A histidine on a helix of the target, a PadR family transcriptional regulator from Streptomyces, sat in the middle of the binding site. A leucine and a valine flanked it along the helix, and a nearby loop presented a proline and an aspartate. The starting design, an 83-residue minibinder, laid its β-sheet across this surface.

Target sequence: MNQSDLTPAMVRILQTFLEDPDRTFYATELMKAARVGSGSLYPALTRMQNAEWLVEEPEDIDPRKEGRPARRNFTITPKGALEAHHALVELSAAVRPPASSPGWLVPKPLAEYAWAAVERLGSRLGWTHIQPKGL

Starting binder sequence: SPSPSDPRTRLFEWRLSDGRTLYLILEERERDRRPLSAYAYLEDSGRIRSARVLRVVSPNRFEVEVDGRRYELRADGSVRRLD

Binder residues I25, Y39 and Y41 met that histidine, the target's H85. On one side, binder strand 1 reached target H86 and V89; on the other, strand 4 ran beside target D22. All structures here were computed, and every effect on binding was a prediction from how a model rated the interface, not a measurement.

## Design 1: S5->Y

Binder S5, in a loop near the N-terminus, had no lasting contact with the target. With tyrosine there, predicted binding was essentially unchanged, and the starting design remained the incumbent, the best so far. The binder shifted and the new ring lay against target R96, but this peripheral contact apparently added little.

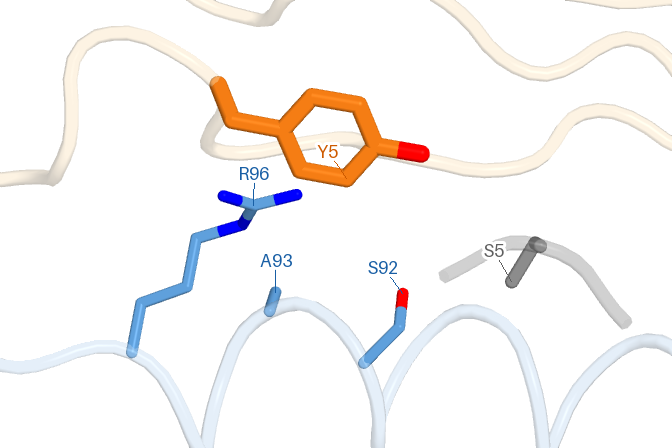
S5->Y near target S92, A93 and R96, with the old binder laid onto the new pose, the old side chain gray, the new one orange and target residues blue. Dashes in these pictures mark polar contacts in a single prediction; the text follows the consensus of the predictions, so the two can differ.

## Design 2: R47->T/V57->L

On binder strand 4, R47 formed a salt bridge with target D22 and hydrogen-bonded to its backbone, while V57 on strand 5 made no regular contact. Predicted affinity decreased, and the pair was dropped. The variant could not be placed reliably. Threonine is short and uncharged, so losing the salt bridge was a plausible cause, although V57->L may have contributed.

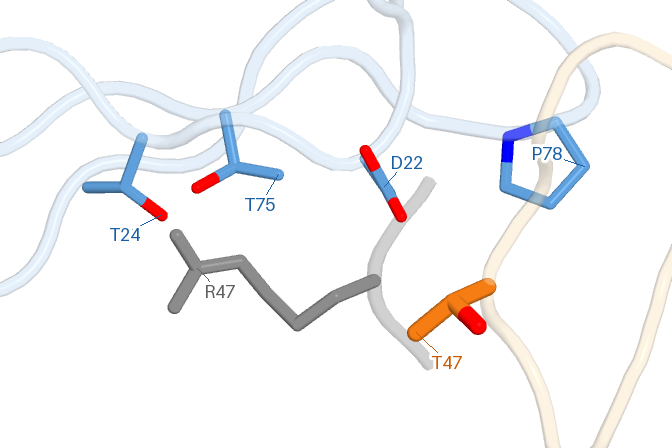
R47->T with target D22, T24, T75 and P78.

## Design 3: I48->F/V56->Q

Binder I48, on strand 4, rested against target P78 and A81 and shared a backbone hydrogen bond with D22. V56, on strand 5, had no consistent partner. This design was far inferior by the score, and its position on the target was uncertain. A phenyl ring may have been too bulky for the isoleucine's place, but the two mutations were not tested separately.

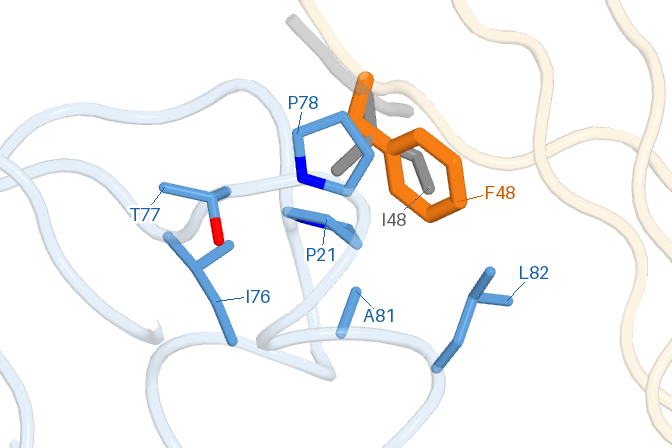
I48->F near target P78, A81 and L82, with the variant laid onto the earlier pose.

## Design 4: Y39->T

The ring of binder Y39, on strand 3, leaned on target H85. With threonine in its place the modelled interaction got stronger, and this design became the incumbent. T39 still touched H85, in an adjusted pose. A small, β-branched residue suits a strand, and it perhaps let the sheet settle more comfortably against the helix.

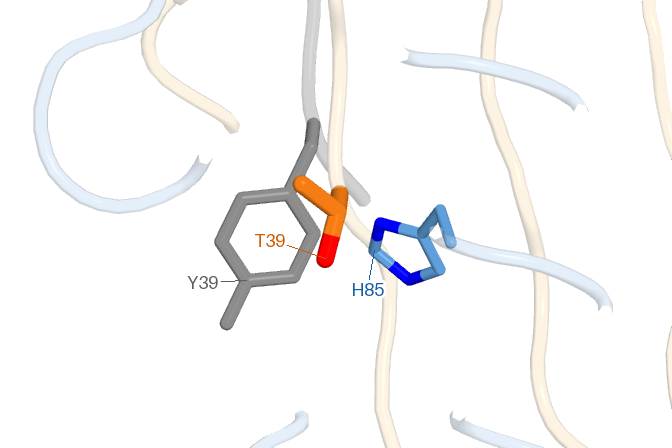
Y39->T beside target H85.

## Design 5: I48->G

This mutation removed the binder side chain that lay against target P78 and A81. Predicted binding was greatly reduced, so I48 stayed. No dependable pose emerged. Glycine offers nothing to cover that nonpolar patch, and its flexibility probably also loosened strand 4.

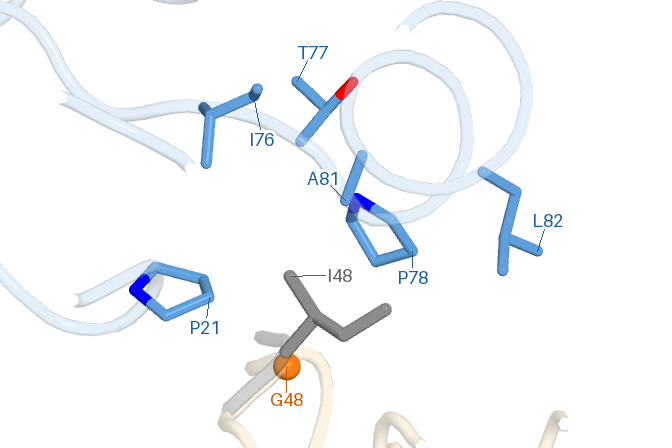
I48->G near target P78, A81 and L82, with the variant overlaid on the earlier pose.

## Design 6: I25->V

Binder I25, on strand 2, touched target L82 and H85. Shortening it by one carbon left predicted affinity about level, and the incumbent was retained. V25 kept H85 but lost L82, which binder Y41 picked up as the pose moved. That exchange may explain why the smaller residue was tolerated.

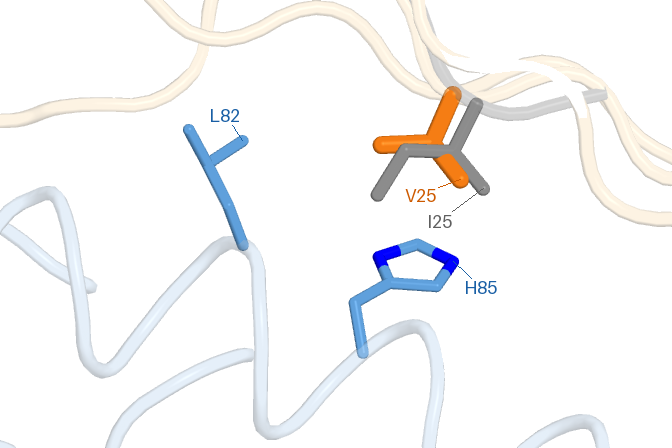
I25->V with target L82 and H85.

## Design 7: T9->A/L24->I

In the incumbent, binder T9 on strand 1 only grazed target H86 and V89, and L24 on strand 2 had no stable contact. Predicted binding improved, and both mutations were carried forward alongside Y39->T. In the shifted pose, A9 nestled against target V89 and W127, while I24 stayed out of contact. Alanine may have suited those nonpolar neighbours, and isoleucine may have steadied its strand, but neither could be credited alone.

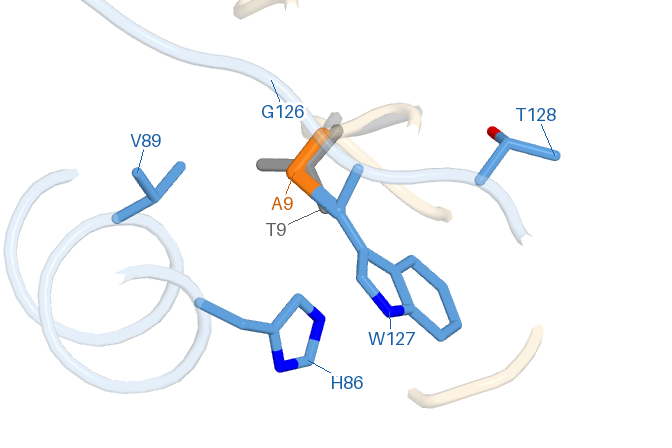
T9->A near target H86, V89 and W127, with the old binder laid onto the new pose.

## Design 8: L11->V/Y23->E

Binder L11, on strand 1, now shared a backbone hydrogen bond with T128 in the target's C-terminal tail, and Y23 on strand 2 covered target L82. The modelled interaction got much weaker, and neither mutation was kept. The binder moved, leaving V11 without the T128 bond and just brushing H86. E23 still reached L82, but a carboxylate is a poor partner for leucine. Either change could have been responsible.

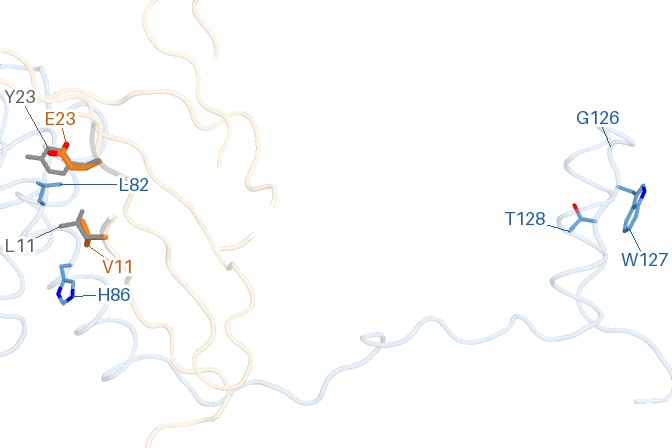
L11->V/Y23->E with target L82, H86 and T128.

## Design 9: E27->I

Binder E27, on strand 2, lay against target V89. Predicted affinity decreased sharply with isoleucine, and the incumbent stood. The pose changed, and I27 found no steady partner. Although isoleucine looks a natural match for valine, glutamate's longer reach or its charge may have been needed to hold this arrangement.

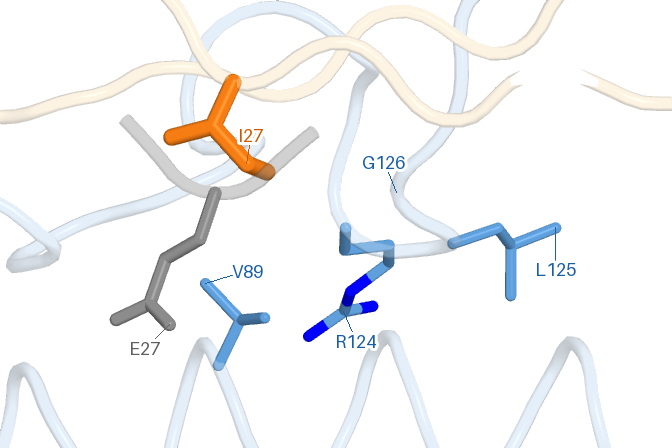
E27->I with target V89, R124 and L125.

## Design 10: E13->L

On binder strand 1, E13 made no persistent contact with the target. The leucine variant was inferior by the score and was set aside. L13 only skimmed target T128 in an altered pose, and the contacts did not explain the loss.

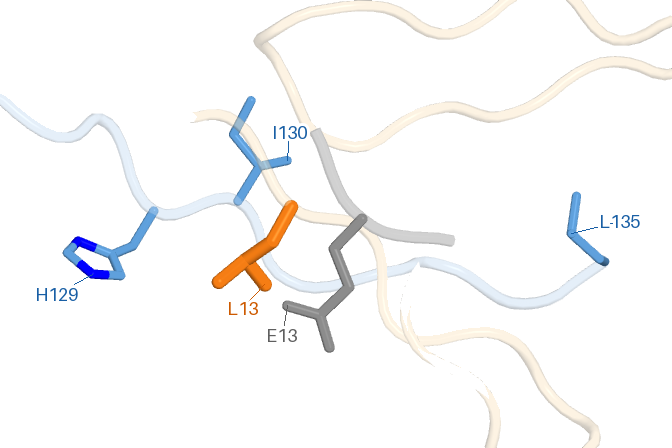
E13->L near target H129, I130 and L135.

## Design 11: L26->E

Binder L26, on strand 2, had no regular target partner. With glutamate, predicted binding was reduced, so leucine remained. E26 made no contact either, yet the binder shifted: its L11 formed a backbone hydrogen bond with target I130, its E13 touched and hydrogen-bonded to H129, and its I25 left L82. The new tail contacts seemingly did not make up for poorer packing on the helix or a less stable sheet.

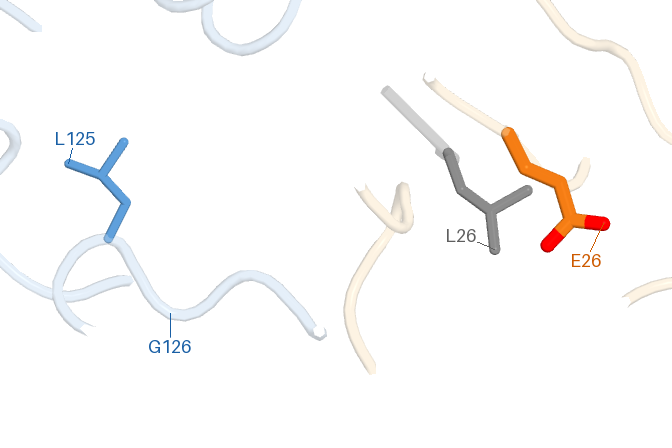
L26->E with target L125 and G126.

## Design 12: T39->H

Binder T39 sat against target H85. Histidine at this strand 3 position weakened the modelled interaction, and threonine was kept. H39 still met H85, though the pose moved. Together with Design 4, this suggested that a compact side chain fitted here better than a ring.

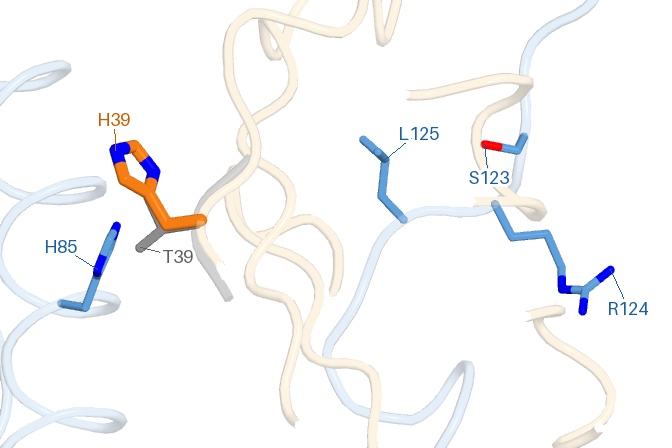
T39->H with target H85, S123, R124 and L125.

## Design 13: R15->F/T39->Y

Binder R15, on strand 1, made glancing contact with target L135, and T39 adjoined H85. The pair proved far inferior to the incumbent by the score. In the rearranged complex, F15 had no lasting contact and Y39 lay on H85. Restoring the tyrosine probably undid the earlier gain, although the share due to R15->F was unknown.

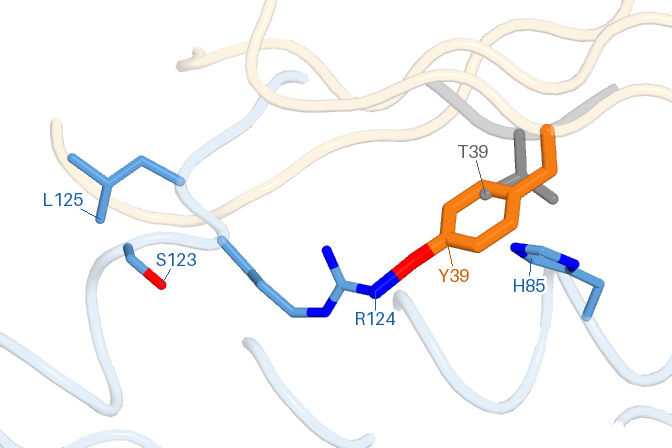
T39->Y with target H85, S123, R124 and L125.

## Design 14: S37->A/Y41->T

Both mutations fell on binder strand 3, where S37 had no stable contact and Y41 pressed against target P21 and H85, hydrogen-bonding to the latter. Predicted affinity decreased steeply, and the pair was discarded. No trustworthy placement was found. Threonine could hardly span the distance that tyrosine did, making Y41->T the likelier cause, though it was not isolated.

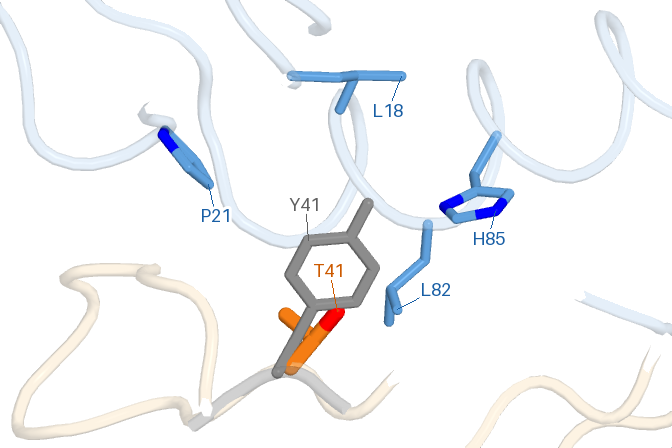
Y41->T near target L18, P21, L82 and H85, with the variant laid onto the earlier pose.

## Design 15: R8->W

Binder R8, in the loop before strand 1, contacted target A93. Tryptophan reduced predicted binding and was not adopted. W8 lay against target L125 instead, and binder I25 lost L82 as the pose changed. The large ring may have drawn the sheet away from its seat on the helix.

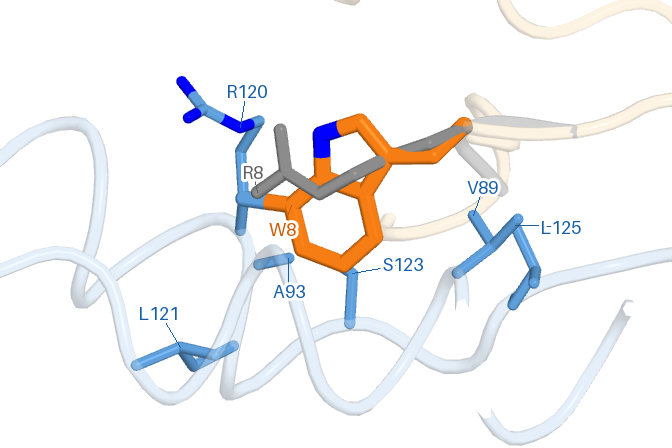
R8->W near target V89, A93 and L125, with the old binder laid onto the new pose.

## Design 16: L11->Q

Binder L11 engaged the target through its backbone hydrogen bond with T128. Predicted affinity increased with glutamine, giving a new incumbent. Q11 hydrogen-bonded to target H86 in place of the tail, and in the adjusted pose binder I25 also reached H86 while Y41 reached target L18. An amide can pair with histidine as neither leucine nor valine can, which probably helped seat the sheet on the helix.

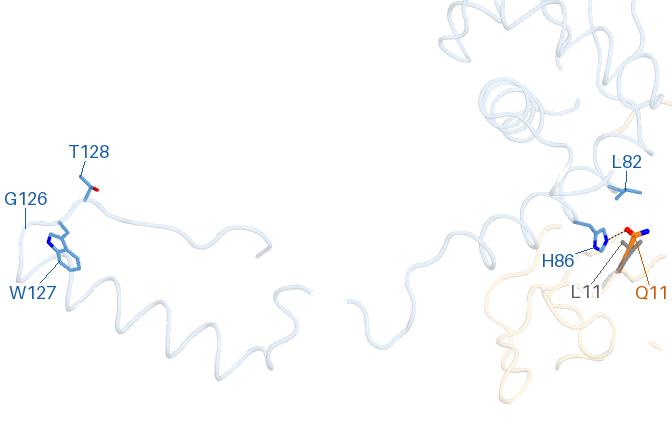
L11->Q with target L82, H86 and T128.

## Design 17: R10->I

Binder R10, on strand 1, had only a faint contact with target H86. The modelled interaction became much weaker with isoleucine, so arginine stayed. I10 touched H86 just as lightly, but the binder moved: its R8 gained packing and a backbone hydrogen bond with target E90, and its I25 lost L82. The local contacts did not explain so large a drop, which may have reflected the repositioning.

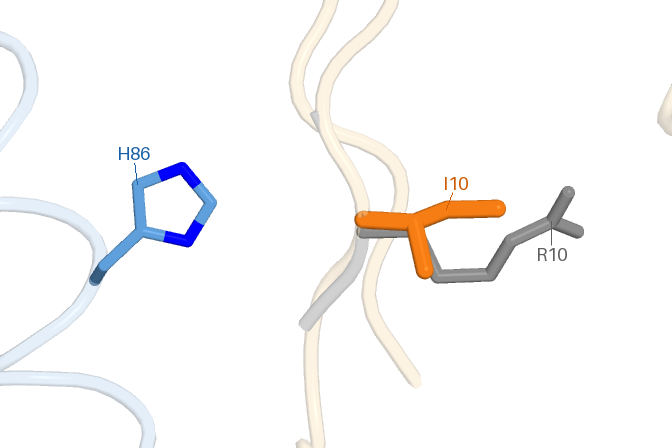
R10->I beside target H86.

## Design 18: Y41->F

Binder Y41 lay against target L18, P21 and H85 and hydrogen-bonded to H85. The mutation removed only its hydroxyl group. Predicted binding was strongly reduced, and the incumbent held. In a shifted pose, F41 kept those packing partners and added L82, but the hydrogen bond was gone. That bond likely fixed the ring's position in a way extra nonpolar contact could not.

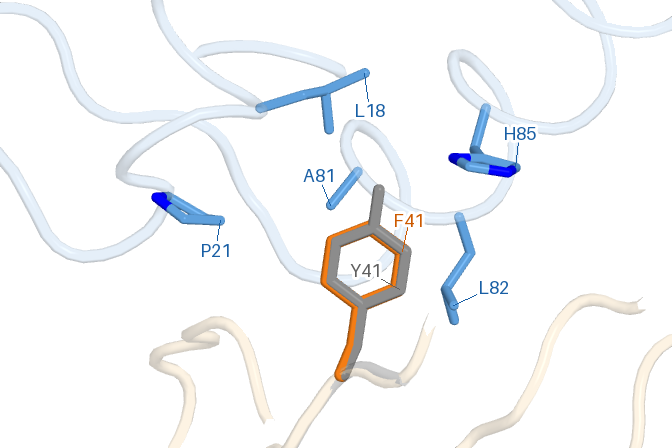
Y41->F among target L18, P21, L82 and H85, with the old binder laid onto the new pose.

## Design 19: I48->Y

Binder I48 now fitted against target P78, A81 and L82, with its backbone hydrogen-bonded to that of D22. By the score, tyrosine was far inferior, and it was not kept. The variant had no well-defined pose. As with phenylalanine, the ring was probably too large, whereas glycine had apparently been too small.

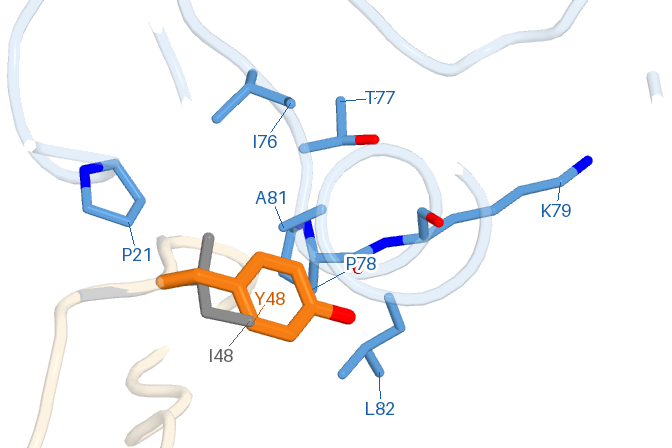
I48->Y near target P78, A81 and L82, with the variant overlaid on the earlier pose.

## The final design

Design 16 was the best overall, carrying T9->A/L11->Q/L24->I/Y39->T. Its predicted binding was greatly improved over the start, and its interface was modelled with confidence.

Final binder sequence: SPSPSDPRARQFEWRLSDGRTLYIILEERERDRRPLSATAYLEDSGRIRSARVLRVVSPNRFEVEVDGRRYELRADGSVRRLD

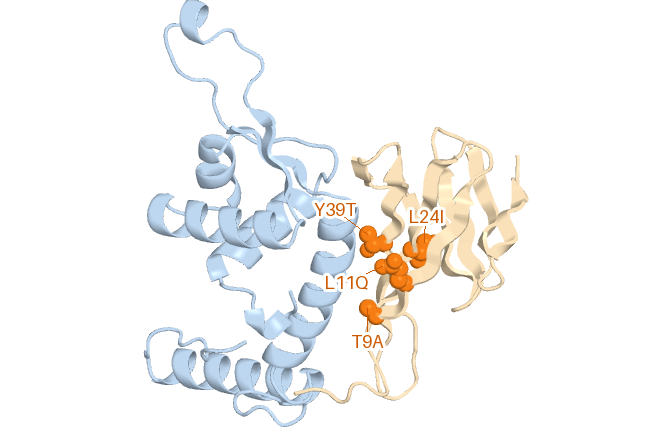
The whole final complex, with the target pale blue, the binder pale orange and side chains that differ from the start as orange spheres.

## What this target wants

The predictions favored a sheet lying across the target helix from P78 to V89, tied at one edge to target D22. The clearest requirements on the binder were tyrosine at 41, with its hydroxyl bonded to target H85, and a medium-sized aliphatic residue, isoleucine, at 48 against target P78, A81 and L82. They also favored compact threonine at binder position 39 beside H85, glutamine at 11 to bond with H86, and glutamate over isoleucine at 27 beside V89. Position 25 accepted isoleucine or valine. Support for binder R47 at target D22, Y23 on L82 and A9 on V89 was less direct, because it came from paired mutations.

The predictions disfavored aromatic rings at binder positions 39 and 48, glycine at 48, and loss of the hydroxyl at 41. Residues with little or no contact were not free to change either: hydrophobic replacements for binder R8, R10 and E13, and a charge in place of L26, all lowered predicted affinity. Gaining peripheral contacts while binder I25 slipped off target L82 repeatedly accompanied a weaker modelled interaction, so the favored binder kept its sheet seated around target L82, H85 and H86.